# A helical minibinder for a Rhodococcus protein, swap by swap

Target sequence: MTMTAQDPAFSLADCIRLLRSVSVGRVVFTENALPALRPVTFAAVAGEVVIPADGVWSERFDGEFLAFEADGIDLSARNGWSVVVMGRATHLSFSDSVARFHDRTTVPWSIPSGTCHLVIDMEQVTGRRVTLMAVDVE

Starting binder sequence: SRRLGEEAERLLEELIPLIEDEYFRREMEKALRDLKENGPAAYENVIFQALIFIREPDVSEEEKRAARRFIDVLLEAYRASQ

Folding the sequences together gives this model.
């Protein structure tokens, strides 16, 4: 399907730059066959969205396919952007995070469990311009 | 311990001017403030921020090596604070 001019898409590089301009997004998932969203802080790095989380919540989504959205809105100009990331999610304990990201030769390093992370691979990244319609208020 | 935490702060102060990318430089400056203000309570979060930094493909190997030295010391400080 060919995209049209009325649905302009950002390049992947632009999407990453936009994601890095904000600190809060939301995870989109399915719970009991219903859509659900949770606001989260995040970092966009190395082809991943990295979300600090408590372990109970993070473990629930290990191996799941999730969506993540972040946006930036300029209310005075009535425009902005929205970036959606979709991909497979991985639960990481603090020790797993050290092993995964630091140095494979120091993997035997063990530290008691602390902050956990939910990592969403950027398997699909879509960025869109947002134009806001006026709302009549009294 | 306190000695290791202070050494980690000095290593981060040395790393920050080497960081070419403005986004990561600002994030590491925030991390330094967090270490100074909160001490051991900040160690986990700052370690993770530095781990994110070293995985970025556009960060040079020189920057990554300096960051790894910082991470090693901060991990030792974190372990000692448990």
């Amino acid at each position: 399907m060919t995209m049209t001019a009325q649905d302009p898409a950002f390049s992947l590089a632009d999407c990453i730059r936009l994601l890095r301009s904000v600190s809060v997004g939301r995870v989109v998932f399915t719970e009991n066959a219903l859509p659900a969203l949770r606001p989260v802080t995040f970092a966009a790095v190395a082809g991943e969205v990295v979300i600090p989380a408590d372990g109970v919540w993070s473990e629930r989504f290990d191996g799941e396919f999730l969506a993540f959205e972040a946006d930036g809105i300029d209310l005075s100009a009535r425009n902005g952007w929205s970036v959606v990331v979709m991909g497979r999610a991985t639960h990481l304990s603090f020790s797993d995070s050290v092993a995964r990201f630091h140095d494979r030769t120091t993997v035997p390093w063990s530290i008691p469990s602390g902050t956990c992370h939910l990592v969403i691979d950027m398997e699909q990244v879509t960025g869109r311009r947002v134009t806001l319609m006026a709302v009549d208020v009294e | 311990s306190r000695r290791l935490g202070e050494e980690a702060e000095r290593l981060l102060e040395e790393l920050i001017p080497l960081i070419e990318d403005e986004y990561f430089r600002r994030e590491m400056e925030k991390a330094l403030r967090d270490l100074k203000e909160n001490g051991p309570a900040a160690y986990e979060n700052v370690i993770f921020q530095a781990l994110i930094f070293i995985r970025e493909p556009d960060v040079s190997e020189e920057e990554k090596r300096a960051a790894r030295r910082f991470i090693d010391v901060l991990l030792e400080a974190y372990r000692a604070s448990q």

The target is a pyridoxamine 5'-phosphate oxidase family protein from Rhodococcus, and the binder is an 82-residue miniprotein. The site on the target combines strand residues such as Val45, Val50 and His117, a helical stretch from Phe94 to His102, and a loop bearing Trp109 and Ile111. Another target helix supplies Arg20. The binder meets this largely nonpolar surface with helices 2, 3 and 4 and the loop after helix 3.

The structures and outcomes here are computed, so they are plausible estimates rather than measurements. Every swap is in the binder, and each variant is built from and compared with the current lead, the best design so far.

## Helices 3 and 4 and their surroundings

The first variant is E44N/E56R/R68I. Binder Glu44, on helix 3, lies against target Phe94 and hydrogen-bonds to target Thr115. Binder Glu56, in the following loop, forms a salt bridge with the target's Arg20, touches its Val45 and hydrogen-bonds to its Ala46 backbone. Binder Arg68, on helix 4, rests on target His102.

Predicted binding is far weaker, and the binder can no longer be placed reliably. Putting a positive charge beside target Arg20 is a plausible cause, though the shorter Asn44 may also fail to reach its partners.

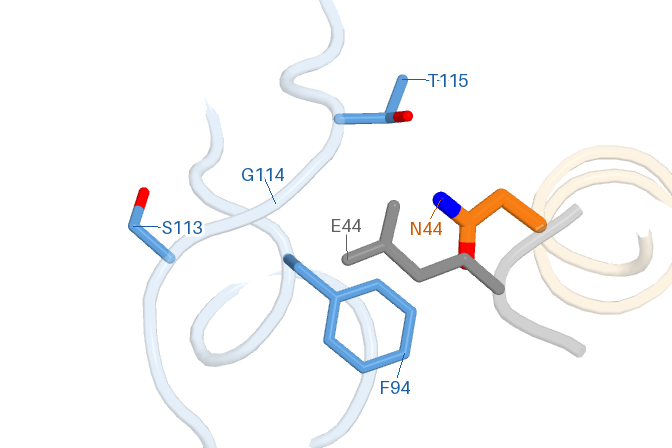
E44N, overlaid on the earlier pose, with the old side chain gray, the new one orange, and target residues including Phe94 and Thr115 blue. The close-ups each come from a single predicted structure, whose polar contacts are dashed; the description keeps to bonds found in a majority of the models.

I19V/K30E/A80E changes the loop after helix 1, helix 2 and helix 4, at positions with no lasting target contact. The calculation disfavors it and gives no dependable pose. Direct contacts do not explain this, although the added negative charge might matter.

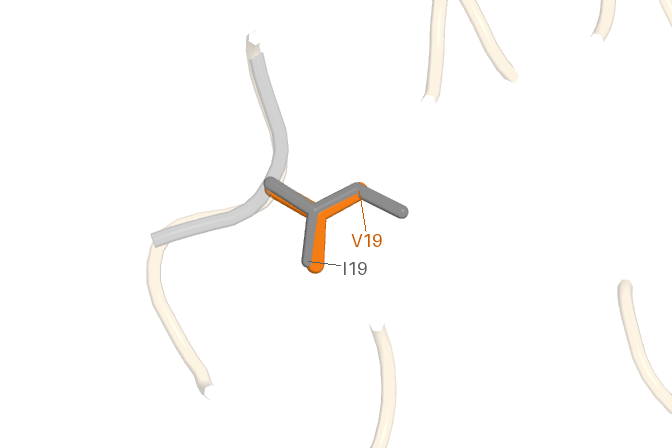
I19V on the earlier pose, with no target residue near enough to draw.

In I47W/E76Y, the helix 3 isoleucine being replaced sits against target Phe94, while the helix 4 glutamate only grazes target Trp109. This variant is far less likely to bind, by the model, and its placement is uncertain. Tryptophan may be too large for the space beside Phe94, but the two swaps cannot be separated.

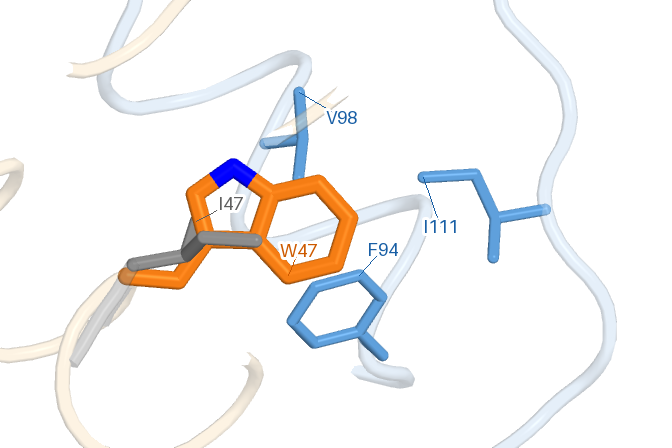
I47W on the earlier pose, near target Phe94, Val98 and Ile111.

E76R/R79Y alters binder Glu76 again, along with Arg79, which lies against target Trp109 a helical turn away. The pair is computed to be strongly unfavorable, with no trustworthy complex. Arginine can lie flat on an indole ring and attract its electrons, an arrangement tyrosine may not reproduce here. Losing Glu76, as in the previous variant, could also contribute.

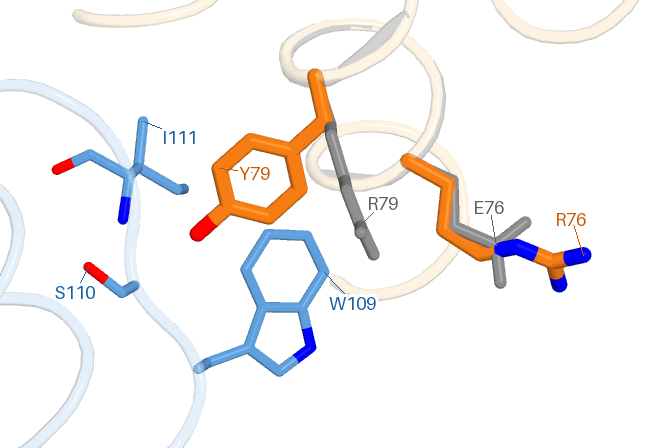
E76R/R79Y on the earlier pose, beside target Trp109, Ser110 and Ile111.

## Around target Arg20 and Phe101

I19V/E56D shortens binder Ile19, which has no regular target partner, and binder Glu56, which reaches target Arg20, Val45 and Ala46. Predicted binding is essentially unchanged, so the starting design remains the current lead.

Asp56 keeps the salt bridge but gives up the Val45 contact and the backbone hydrogen bond. Binder Leu51 and Pro57 gain target Ser97 and Ala46 respectively, binder Phe24 leaves target Arg20, and binder Arg55 approaches the like charge of target Arg100. Negative charge at position 56 may therefore matter more than exact reach.

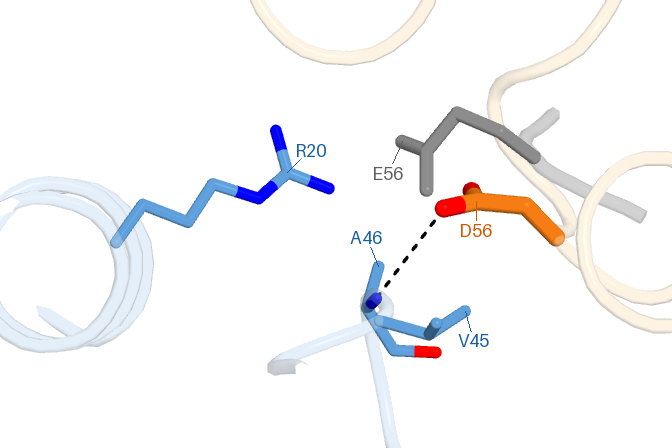
E56D with target Arg20, Val45 and Ala46.

E44H/I52L/R68N replaces binder Glu44 beside target Phe94 and Thr115, binder Ile52 against target Val45, and binder Arg68 against target His102. The result is predicted to bind far more weakly and finds no clear position. Like the first variant, it removes Glu44 and Arg68, so lost hydrogen bonds to Thr115 are one possible explanation. Leucine's different branching could also fit Val45 poorly.

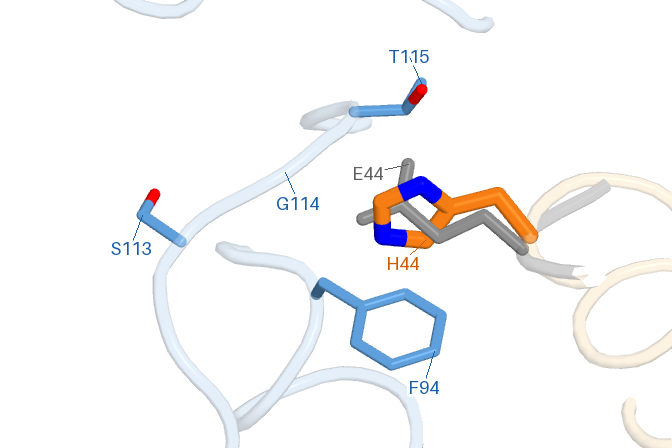
E44H on the earlier pose, near target Phe94, Ser113 and Thr115.

Y23D/L75A takes away a helix 2 ring that rests on target Arg20 and a helix 4 leucine that touches target Val98 and Trp109. The calculation strongly disfavors it, leaving the new contacts unresolved. Aspartate could in principle pair with arginine, but both swaps shed packing surface, which probably outweighs any such attraction.

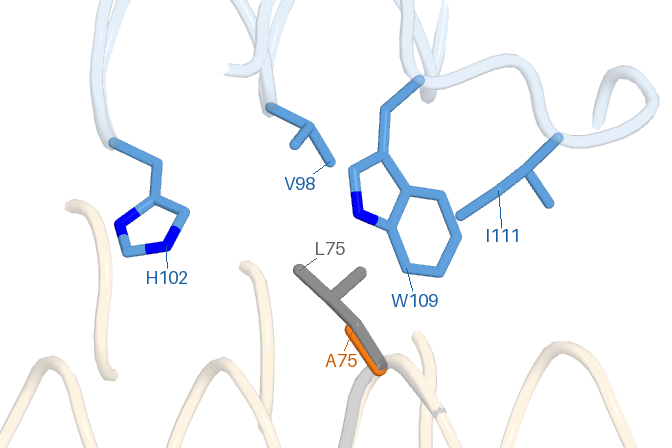
L75A on the earlier pose, with target Val98, His102, Trp109 and Ile111.

R55H/E56D combines the shorter acid opposite target Arg20 with a change to binder Arg55, which leans on target Phe101 from the end of helix 3. Predicted binding is much weaker, and no reliable pose emerges. Because E56D is tolerated alongside I19V, suspicion falls on His55, which may lack the reach to cover Phe101.

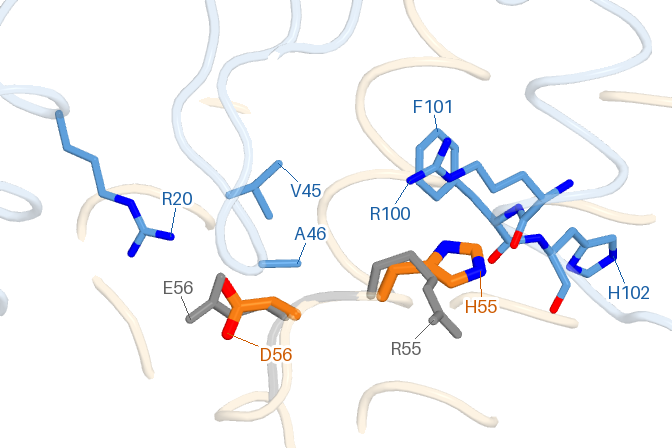
R55H/E56D on the earlier pose, with target residues including Arg20, Val45 and Phe101.

## The target's strands and the helix bearing Phe101

In E20K/E27R/I54V, two binder glutamates without stable target contacts become basic, one in a loop and one on helix 2. Binder Ile54, which touches target His102 from helix 3, loses a carbon. This variant is predicted to bind far more tightly and becomes the current lead, with all three swaps carried forward.

Binder Arg27 now lies against target Ala43 and binder Val54 against target Phe101, while Lys20 has no steady partner. Binder Asp21 gains a salt bridge to target Arg20, binder Tyr23 a hydrogen bond to the target's Ala44 backbone, and binder Phe24 a contact with target Val45. In exchange, binder Leu51 and Arg68 leave target His102, and binder Glu56 leaves Val45. Helix 2 seems to sit better on the target's strand, though no single swap can be credited.

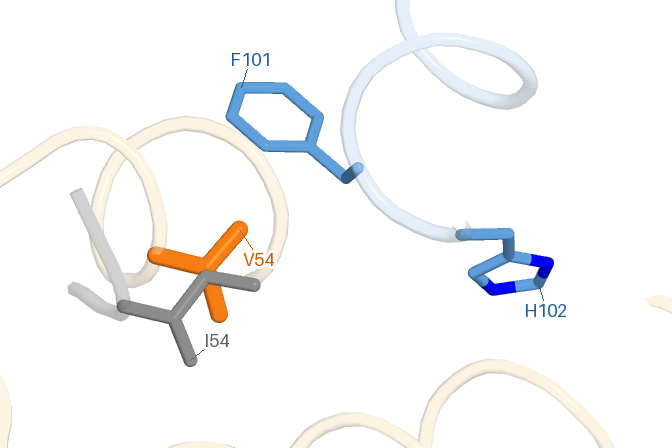
I54V with target Phe101 and His102.

R27S/F48Q/R68I changes the new binder Arg27 on target Ala43, binder Phe48 on target Val50 and His117, and binder Arg68, which now just brushes target Phe101. The combination is computed to be highly unfavorable and has no settled pose. A polar glutamine is probably a poor substitute for an aromatic ring on this part of helix 3, and serine may be too short to reach Ala43.

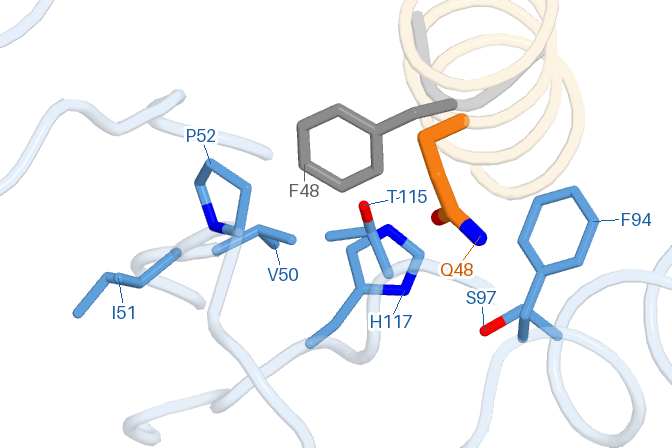
F48Q on the earlier pose, among target residues including Val50, Pro52 and His117.

Y23K/E56R replaces binder residues that both touch target Arg20. Tyr23 also hydrogen-bonds to the target backbone at Ala44, as Glu56 does at Ala46. By the model, binding becomes far less likely, and the geometry is undetermined. Charge repulsion is a natural inference, since both new side chains would be positive and close to an arginine.

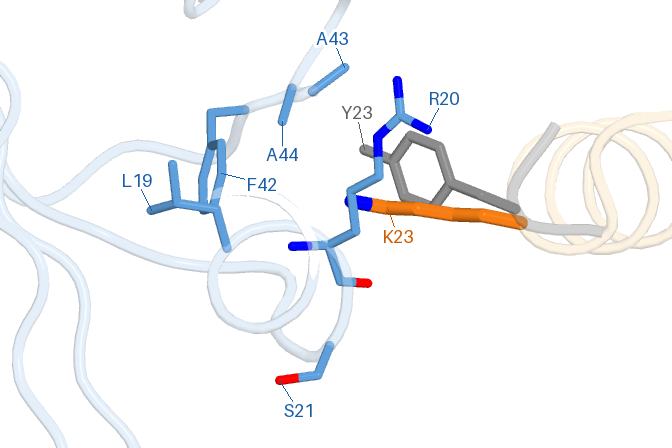
Y23K on the earlier pose, near target Arg20, Phe42, Ala43 and Ala44.

Y23D/L51A puts an acid in place of that same tyrosine and trims binder Leu51, which meets target Ser97, Val98 and Phe101 from helix 3. Predicted binding is far weaker, with no credible arrangement of the chains. Neither charge has made up for the ring at position 23, though always in company with another swap. Here alanine could also leave a hollow against the target helix.

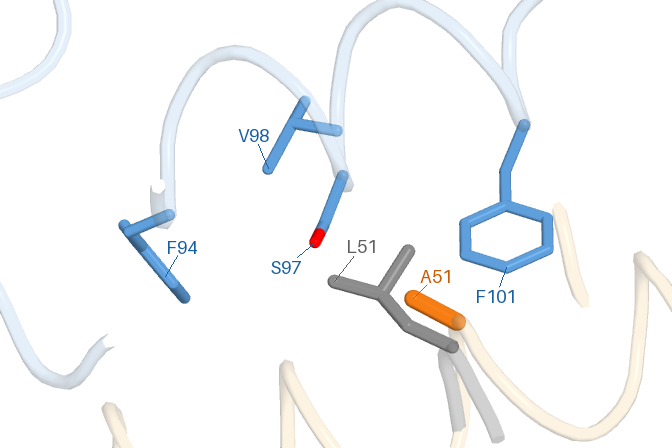
L51A on the earlier pose, facing target Phe94, Ser97, Val98 and Phe101.

L51F/I71Y enlarges that leucine on the target helix, along with binder Ile71, a helix 4 residue in light contact with target His102. The calculation heavily disfavors the pair and cannot place the binder with confidence. Two added rings may crowd the surface. Together with the alanine variant, this suggests that position 51 needs a particular size as well as nonpolar character.

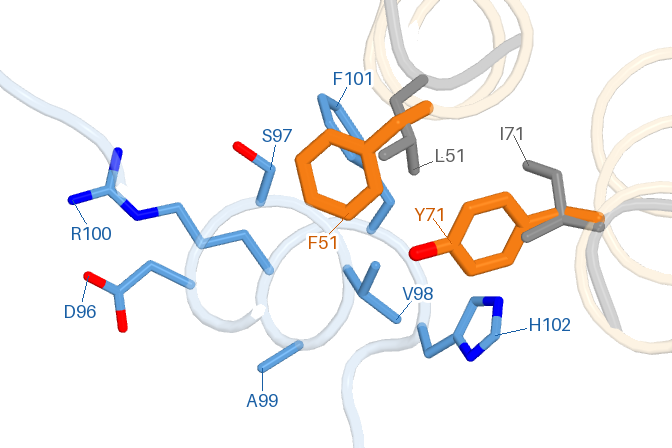
L51F/I71Y on the earlier pose, along target Asp96 to His102.

## The contact face and positions outside it

F53L/R65E changes residues on helices 3 and 4 that have no persistent contact with the target. Predicted binding is stronger, and both swaps enter the current lead.

Neither new side chain has a steady target partner. Elsewhere, binder Arg27 gains a hydrogen bond to the target's Phe42 backbone, binder Arg55 and Glu56 settle against target Val45, and binder Asp21 loses its salt bridge to target Arg20. The benefit appears indirect, perhaps arising from the binder's internal packing or charge distribution.

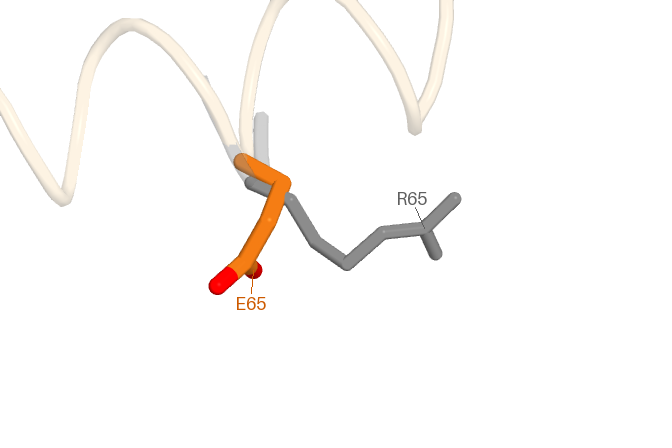
R65E, with no target residue close enough to show.

R27D/L51Y/D72N involves all three contacting helices. Binder Arg27 engages target Phe42 and Ala43, binder Leu51 covers target Ser97, Val98 and Phe101, and binder Asp72 hydrogen-bonds to target His102. The variant is predicted to bind much more weakly, and its contacts cannot be read reliably. Aspartate cannot donate arginine's side-chain hydrogen bonds, and tyrosine may overfill position 51. The neutral Asn72 could contribute too.

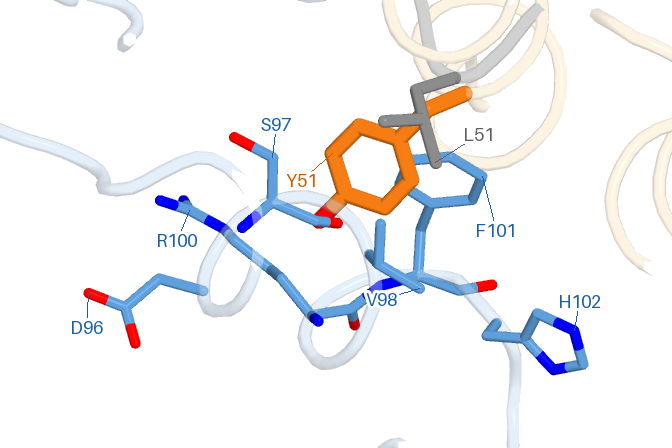
L51Y on the earlier pose, with target residues including Ser97, Val98 and Phe101.

I16V/I19V removes one carbon each from isoleucines in helix 1 and the following loop, neither in regular contact with the target. It is computed to be favorable and becomes the current lead. The valines also stay out of the interface, and binder Glu56 loses its contact with target Val45, so the contacts do not explain the gain. I19V has already appeared in a disfavored variant and a neutral one, which points tentatively to Val16 or to the changed background.

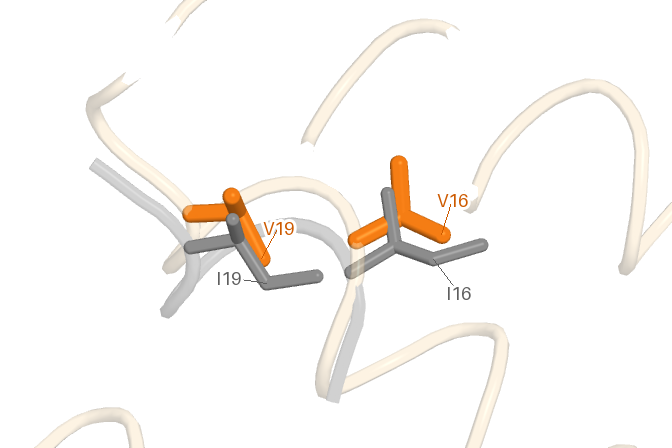
I16V/I19V, with no target residue within drawing distance.

Y23Q/F48D replaces binder Tyr23, on target Arg20 and Ala44, and binder Phe48, now nestled against target Ala43, Val50, Pro52 and His117. Predicted binding is far weaker, without a well-defined pose, and the current lead stands. Burying a carboxylate on a mostly nonpolar patch is probably costly, and glutamine lacks tyrosine's broad face for Arg20.

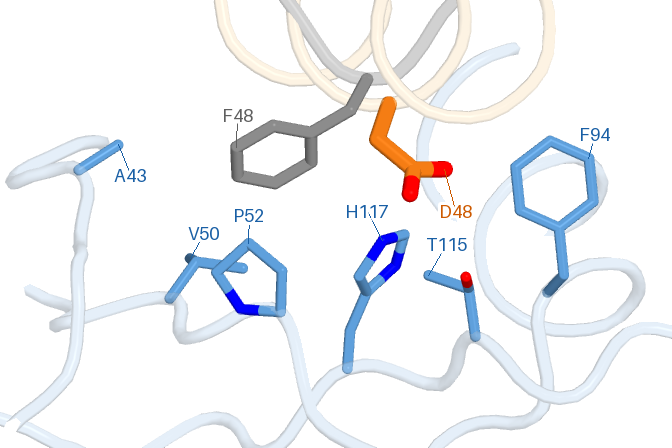
F48D on the earlier pose, with target residues including Ala43, Val50, Pro52 and His117.

## The whole interface

The best design overall carries I16V/I19V/E20K/E27R/F53L/I54V/R65E. Its modelled interface is well defined, and it is predicted to bind far more tightly than the starting design.

Final binder sequence: SRRLGEEAERLLEELVPLVKDEYFRRRMEKALRDLKENGPAAYENVIFQALILVREPDVSEEEKEAARRFIDVLLEAYRASQ

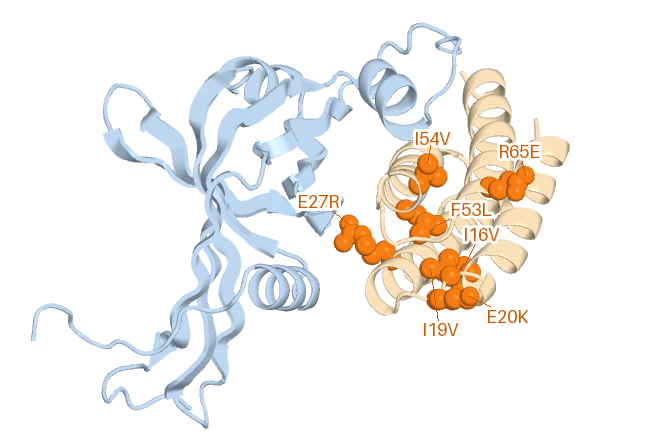
The final complex, with the target pale blue, the binder pale orange and the side chains that differ from the start as orange spheres.

The predictions favor a nonpolar center on binder helix 3. That means an aromatic ring at 48 for the patch around target Val50, a medium aliphatic side chain at 51 for target Val98 and Phe101, and isoleucines at 47 and 52 for target Phe94 and Val45. On helix 4, binder Leu75, Tyr78 and Arg79 extend this surface over target Trp109.

Around that center, the favored design matches charges and hydrogen bonds. Target Arg20 receives aromatic rings from binder positions 23 and 24 and an acid from 56. Binder Arg27 reaches the target's Phe42 backbone, and binder Glu44 hydrogen-bonds to target Ser113 and Thr115. Binder Arg55 covers target Phe101 and pairs with target Glu48, while binder Asp72 engages target His102 and Arg104.

The calculations disfavor variants that put positive charge at binder positions 23 or 56, make 48 polar, shrink 51 or 75 to alanine, or add large rings at 47, 51 or 71. Since the swaps come in groups, each of these lessons is an inference. Of the retained swaps, only E27R ends in steady contact with the target, so the predictions favor preserving the central contacts while adjusting the rim and the residues outside the interface.